Engineer: The target is a SpoIIAA-like protein from Pontibacter, and the binder is a nanobody.

Target sequence: MVTPIPAATHDTPMREFKSATGKTYLTISHDKKNRWIYNNWTGYVSTDNVKVGSTSFLEVLQQTGCAFTLIDNRELVGPWDQSLEWIKNEWVPAAKKVGLRFYAHVVNKDTFAEAAALQMQDFVKGEFEMRVFYSMPDAQEWLQQQMSVPI

Starting nanobody: QVQLQESGGGLVQAGGSLTLSCAVSGLVNKIILTGWFRQAPGKEREFVAAIRWILGVTYYTDSVKGRFTISRDNAKNTVFLQMNSLKPEDTAVYYCAAAKDLYDDDDDPESEYDYWGQGTQVTVSS

Folding the sequences together gives this model.
Amino acid sequence: MVTPIPAATHDTPMREFKSATGKTYLTISHDKKNRWIYNNWTGYVSTDNVKVGSTSFLEVLQQTGCAFTLIDNRELVGPWDQSLEWIKNEWVPAAKKVGLRFYAHVVNKDTFAEAAALQMQDFVKGEFEMRVFYSMPDAQEWLQQQMSVPI
Amino acid sequence: QVQLQESGGGLVQAGGSLTLSCAVSGLVNKIILTGWFRQAPGKEREFVAAIRWILGVTYYTDSVKGRFTISRDNAKNTVFLQMNSLKPEDTAVYYCAAAKDLYDDDDDPESEYDYWGQGTQVTVSS
């Protein structure tokens, strides 16, 4: 028998964000099987796109109570470092407040997206656990390991 | 479970100002977005402005940019629409709406709002 839930929760986004040209730049999914929130950033994003999408991501964390997150930037094109000041000063404090604990960030090596992710990793130290990965399996394994740690 | 109560509507001359209020009560910890819609006689209800609760990100329809300001009182769960430089074409019933989810797989903005107020009349005389 196929699964008792016909829609694949991982493949059906909770949120979808489109640019002014109609291209999807972010999807947000609650992977209930793996118990994390998945963000898939694609294409070029403006600073306004980052604000809109990243705020919605916090709304999803607040509503679900989920503390584990997987950020897929492998299809993100171009730099997003112009958003880092807003992320540091506004988004990070709000993310801590809504209960974000683990932030797995997947990028490709030698990209502008990687450079921005490493800068973000530096300024979130002490707020929540962020780690940069170069493959989805490694990021997923890290999140699963964090869920298994006795508290 | 969530109730919305608008206030502040009325009659105003063109060029004047009004502030609409929307008091949000009940299970408000689920609310992520509050917005204003308006419906003029004989027209479809249209989006005016919205504000996200976590970080105060705002949205405006083009016809009100620079004239209307949406804001939120963080302590009172009250959302305001400051309407300046009012025009006769702003005459409408204004509805407050709130969402617990932002976007499903539908790009109709009105369908994203789960809770609606009863509306408040704004009339702008020439």

Where do they meet?

Analyst: On a helical surface and a neighboring strand of the target. Numbered sequentially, without an antibody scheme, the nanobody's CDR2 lies against target T55, L58, E59, W86 and W91, while CDR3 reaches target R15 and Q63. All structures and outcomes here are computed predictions, with no laboratory measurement behind them.

Engineer: Call the best nanobody so far the template. What do the swaps L55D, V57T and L102G do to it?

Analyst: They are predicted to impair binding. Binder L55 sits in a largely hydrophobic patch around target W86, W91 and A94, V57 touches target T55, and L102 meets target R15. The variant has no reliable pose, but burying aspartate's charge in that patch is plausibly costly.

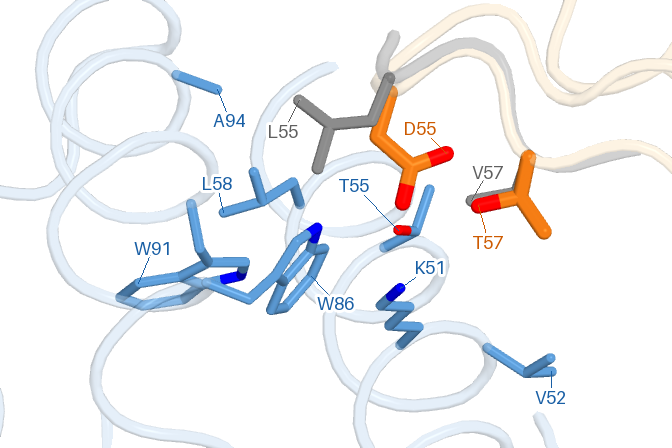
L55D and V57T overlaid on the template pose, with old side chains gray, new ones orange and target residues, including T55, W86 and W91, blue. In every panel, a dashed line is a polar contact in that particular model; a bond that most other predictions lack is treated as absent in the text.

Engineer: What about R52E, K100Q and Y103L?

Analyst: That variant underperforms in silico. In the template, R52 forms a salt bridge with target E59, K100 makes a backbone hydrogen bond to target Q63, and Y103 grazes target M14 and R15. The new contacts are uncertain, though glutamate could repel E59.

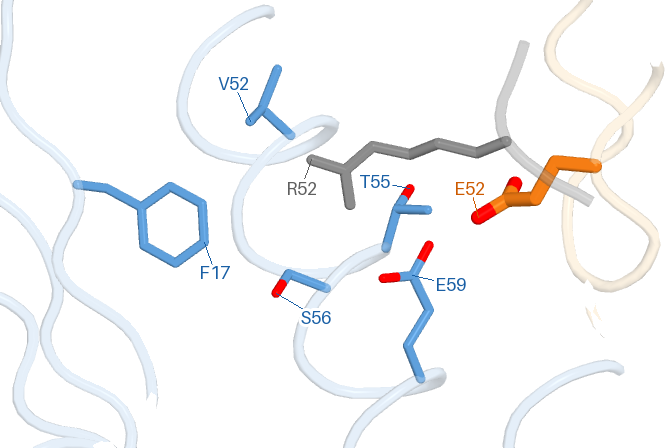
R52E near target T55, S56 and E59.

Engineer: And L55Q with K100H?

Analyst: The pair is inferior by the score, and its placement is unclear. Glutamine is neutral but polar, so it may suit the tryptophan patch less than leucine does. The histidine could also contribute.

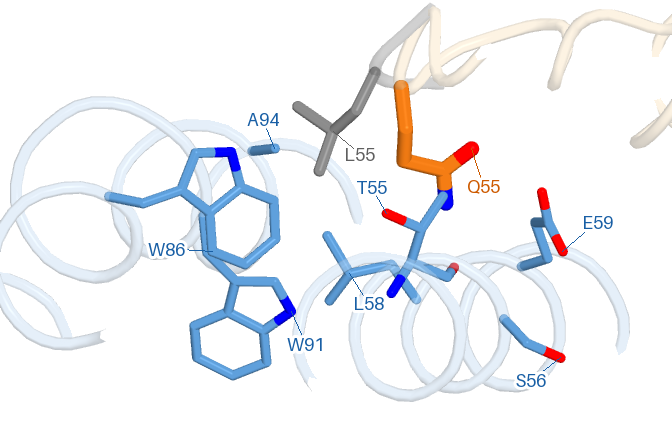
L55Q on the template pose, near target L58, W86 and W91.

Engineer: How do L55Y and Y103V fare?

Analyst: They underperform in silico, leaving no dependable pose. Tyrosine can stack with tryptophans, but its rigid ring may not fit where leucine sits.

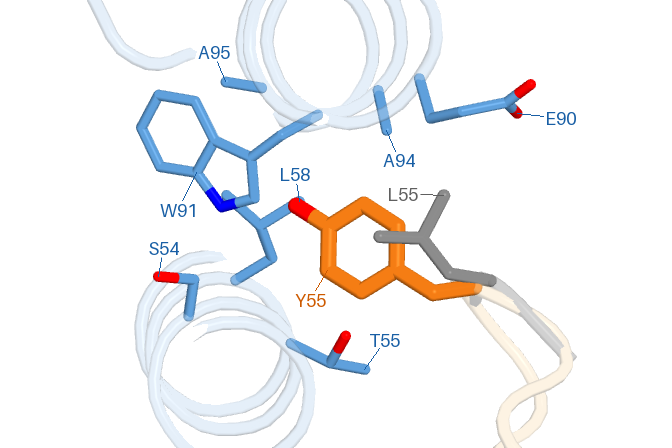
L55Y on the template pose, near target E90, W91 and A94.

Engineer: What happens with V57L and Y103P?

Analyst: They are predicted to improve binding greatly, and both enter the template. Binder V57 packs only against target T55, whereas the longer leucine also reaches V52, probably burying more nonpolar surface. P103 has no stable contact, and binder L102 loses its backbone hydrogen bond to target R15. Proline may stiffen CDR3, but neither swap can be credited alone.

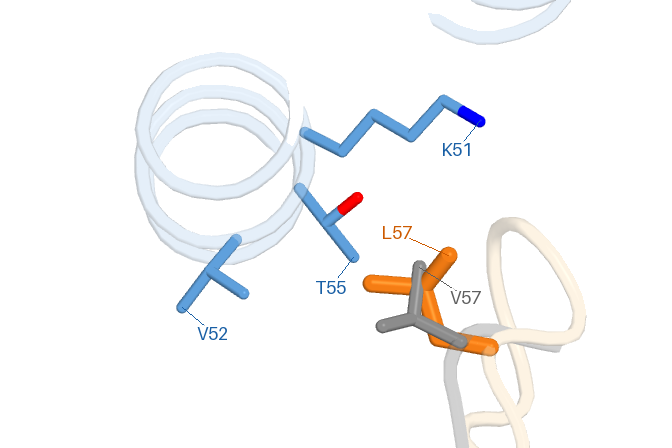
V57L beside target K51, V52 and T55.

Engineer: What about L55R, L57Y and D101N?

Analyst: This variant is far inferior by the score and cannot be placed reliably. It replaces both leucines that lie against the target's helices and removes the charge pairing with target R15. Arginine in the hydrophobic patch is one likely problem.

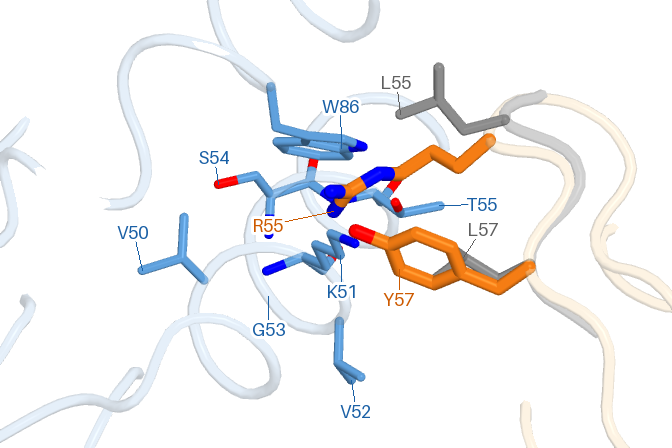
L55R and L57Y on the template pose, near target V52, T55 and W86.

Engineer: And R52T with L102N?

Analyst: They are predicted to impair binding severely. Template R52 touches target T55, hydrogen-bonds to S56 and pairs with E59, while L102 makes only glancing contact. No clear pose emerges, but short, neutral threonine cannot supply that salt bridge.

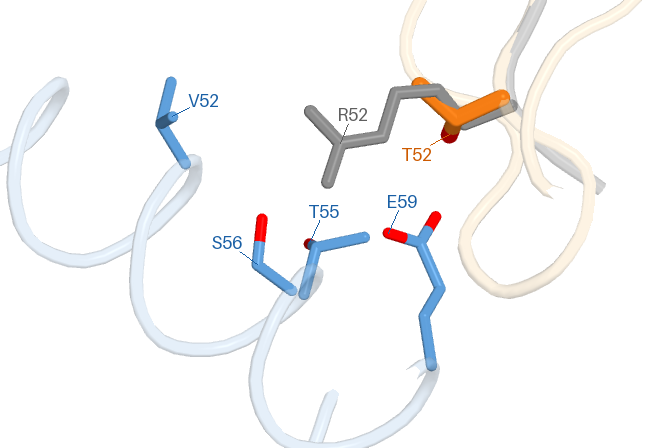
R52T on the template pose, near target T55, S56 and E59.

Engineer: How do D104N, D107Y and E112S fare?

Analyst: The variant outperforms in silico and becomes the template. None of these three CDR3 acids has a steady target contact, and among their replacements only N104 brushes target E16. However, binder P103 gains a backbone-to-backbone hydrogen bond with E16, and binder D105 settles against target F17. In CDR2, R52 stops packing against target T55, and L55 against target E90. Shedding negative charge may let CDR3 approach the strand carrying E16.

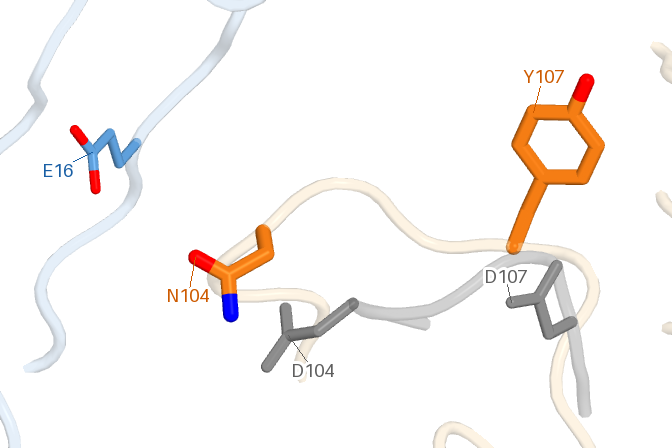
D104N and D107Y with target E16.

Engineer: What do I54R and D105N do?

Analyst: They underperform badly in silico, with no trustworthy pose. Binder I54 normally rests on target L58, E59 and Q62, and D105 on target F17. A long, charged arginine may be a poor substitute for isoleucine's compact packing.

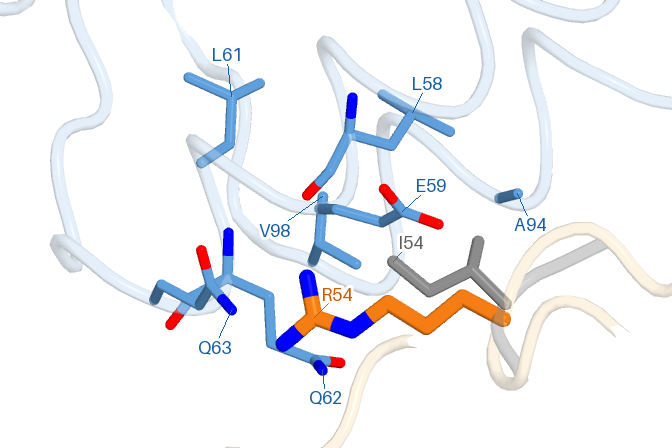
I54R on the template pose, near target L58, E59 and Q62.

Engineer: And D101N with P109L?

Analyst: They are about level by the score, so the template stays. Binder D101's salt bridge with target R15 gives way to light contact with R15 and Q63, while position 109 has no steady contact either way. That bridge seems dispensable, unless P109L compensates.

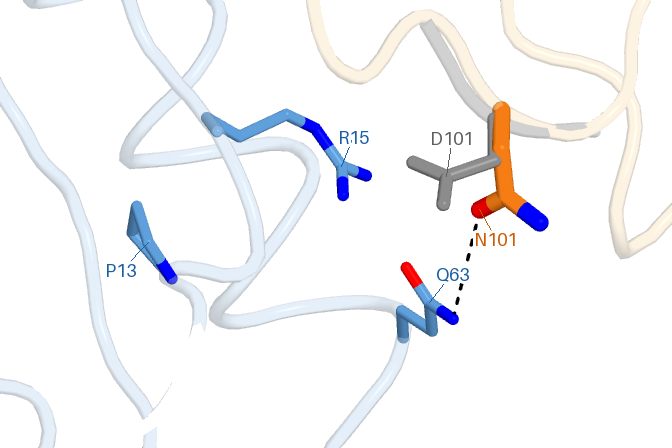
D101N near target P13, R15 and Q63.

Engineer: What about I54V, L55M and L102G?

Analyst: They are predicted to impair binding sharply. The smaller V54 no longer reaches target Q62, although M55 keeps the tryptophan patch and adds target L58 and E90. G102 makes a backbone hydrogen bond to target R15, which leucine only skims. Elsewhere, binder L57, D101 and P103 lose their respective links to target V52, R15 and E16. Glycine's flexibility or altered CDR2 packing may shift the whole fit.

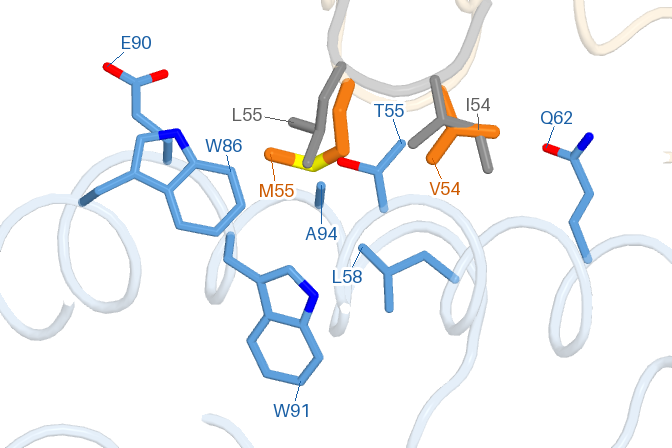
L55M and I54V near target L58, Q62, W86 and W91.

Engineer: How do L33I, D101N and P109L compare?

Analyst: They roughly tie with the template in silico and are not kept. N101 again trades the salt bridge for faint contact with target R15 and Q63. The additional swap, L33I in CDR1, looks neutral, consistent with neither side chain steadily touching the target.

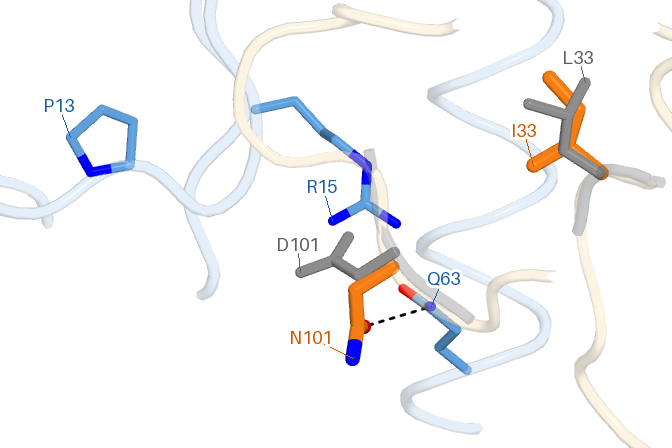
D101N and L33I with target R15 and Q63.

Engineer: And I32Y with L102W?

Analyst: That variant is inferior by the score. In CDR1, Y32 lies against target E59 as isoleucine does, and W102 only grazes target R15 and E59. Binder L55 regains target E90, but CDR3 loses its salt bridge to R15 and its backbone bond to target E16. The larger rings may displace that loop.

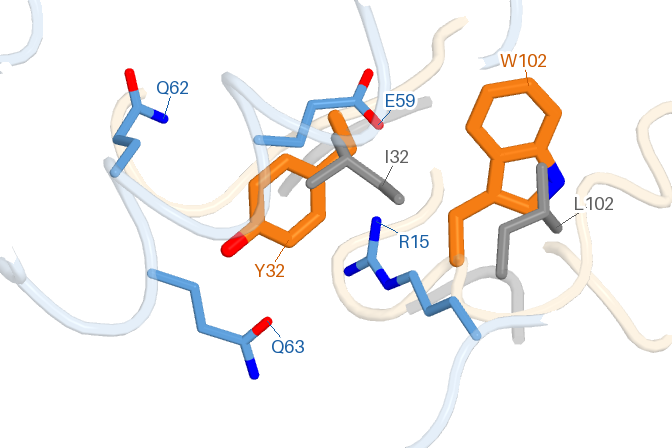
I32Y and L102W near target R15, E59 and Q63.

Engineer: What happens with W53N, L55F and P103E?

Analyst: They underperform heavily in silico. Position 53 has no stable target contact before or after. F55 gains target L58 and E90 but loses W91, and E103 lacks proline's backbone bond to target E16, whose charge may repel it. Despite some new contacts elsewhere, binder I54 leaves target Q62 and binder L57 leaves target K51 and V52, suggesting that CDR2 sits differently.

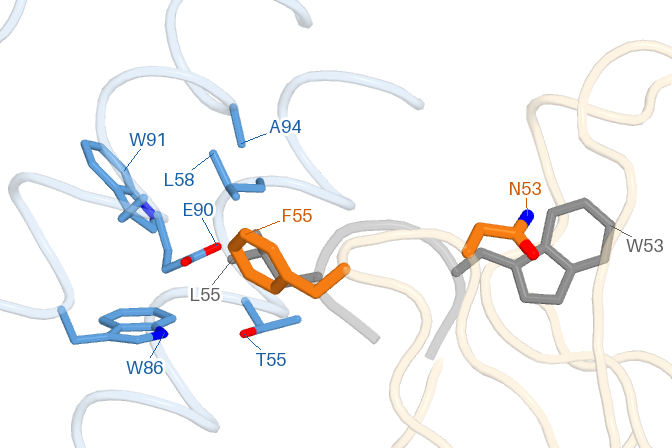
L55F and W53N near target L58, W86 and W91.

Engineer: What about L55S and D101Y?

Analyst: They are far inferior by the score, and the pose is unresolved. Small, polar serine probably leaves the tryptophan patch uncovered, while tyrosine puts a bulky ring where aspartate pairs with target R15.

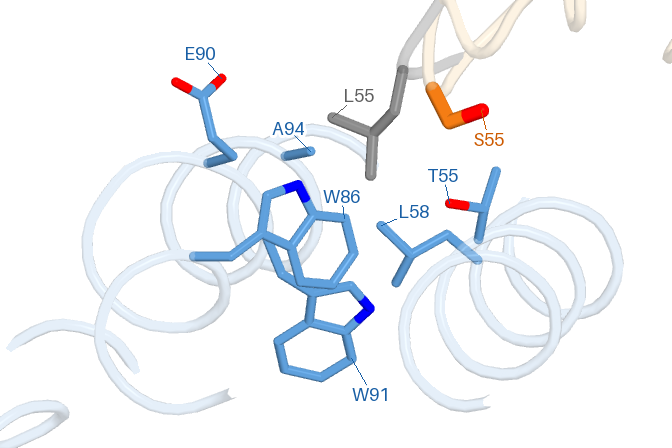
L55S on the template pose, near target W86, W91 and A94.

Engineer: And R52Y with N104A?

Analyst: They are predicted to impair binding greatly. Template R52 pairs with target E59, despite lying near the positive target R15, and N104 only brushes target E16. The new contacts are uncertain, but tyrosine's lack of positive charge is a plausible cause.

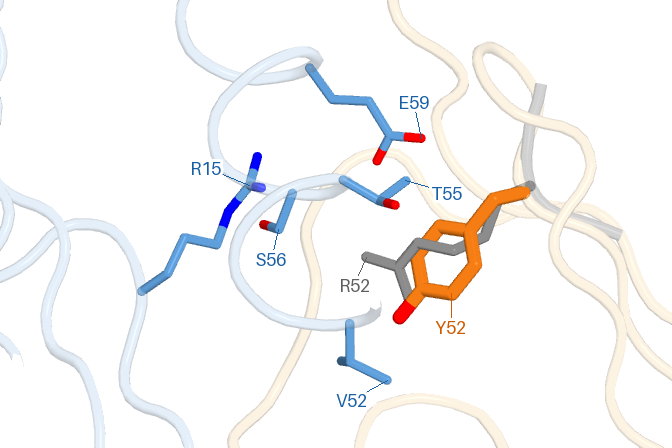
R52Y near target R15, S56 and E59.

Engineer: How do R52A, D101N and L102F fare?

Analyst: They underperform by a wide margin in silico, with no reliable placement. The charges pairing with target E59 and R15 both go, and a lightly touching leucine becomes a ring. Since D101N is tolerated in two other variants, suspicion falls on R52A, though L102F may share the blame.

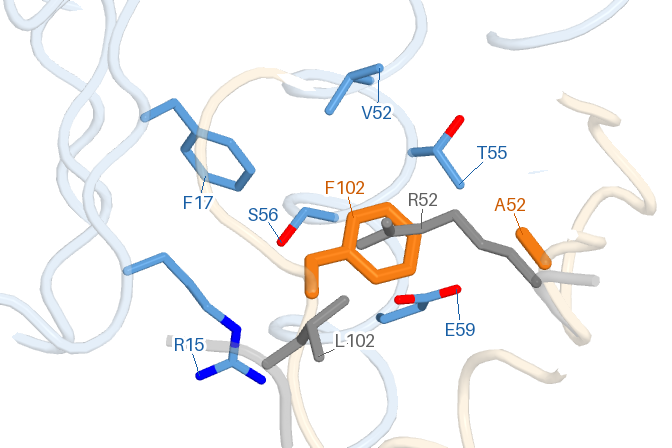
L102F and R52A on the template pose, near target R15, F17 and E59.

Engineer: Which design comes out best overall?

Analyst: The one carrying V57L, Y103P, D104N, D107Y and E112S. It is far superior to the start by the score, and its interface is confidently predicted.

Final sequence: QVQLQESGGGLVQAGGSLTLSCAVSGLVNKIILTGWFRQAPGKEREFVAAIRWILGLTYYTDSVKGRFTISRDNAKNTVFLQMNSLKPEDTAVYYCAAAKDLPNDDYDPESSYDYWGQGTQVTVSS

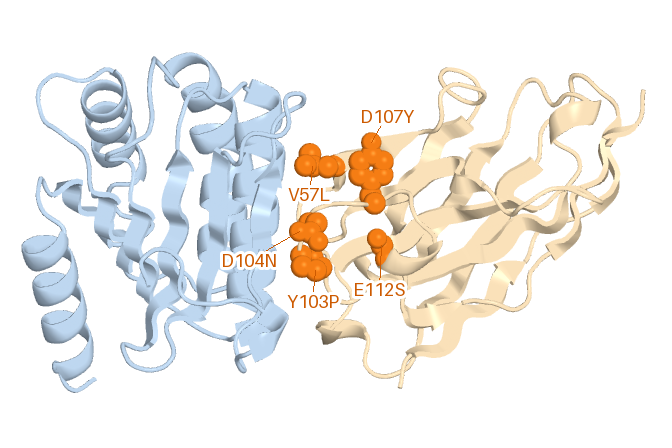
The whole final complex, with the target pale blue, the binder pale orange and side chains that differ from the start as orange spheres.

Engineer: So what does this target want from a binder?

Analyst: The predictions favor aliphatic CDR2 side chains against the helices: I54 on target L58, E59 and Q62, L55 on target T55, W86, W91 and A94, and L57 on target K51, V52 and T55. They also favor arginine at binder position 52 to pair with target E59, which binder I32 touches too.

In CDR3, they favor a less acidic loop with proline at 103, backbone hydrogen bonds from K100 to target Q63 and from P103 to target E16, and D105 against target F17. The D101 salt bridge appears optional.

They disfavor variants that replace binder R52, put charged, polar or aromatic residues at 55, or add large rings at 32 and 102 together. Even mild swaps at 54 and 55 fare poorly alongside glycine at 102. Every variant combines swaps, so these single-position preferences remain inferences.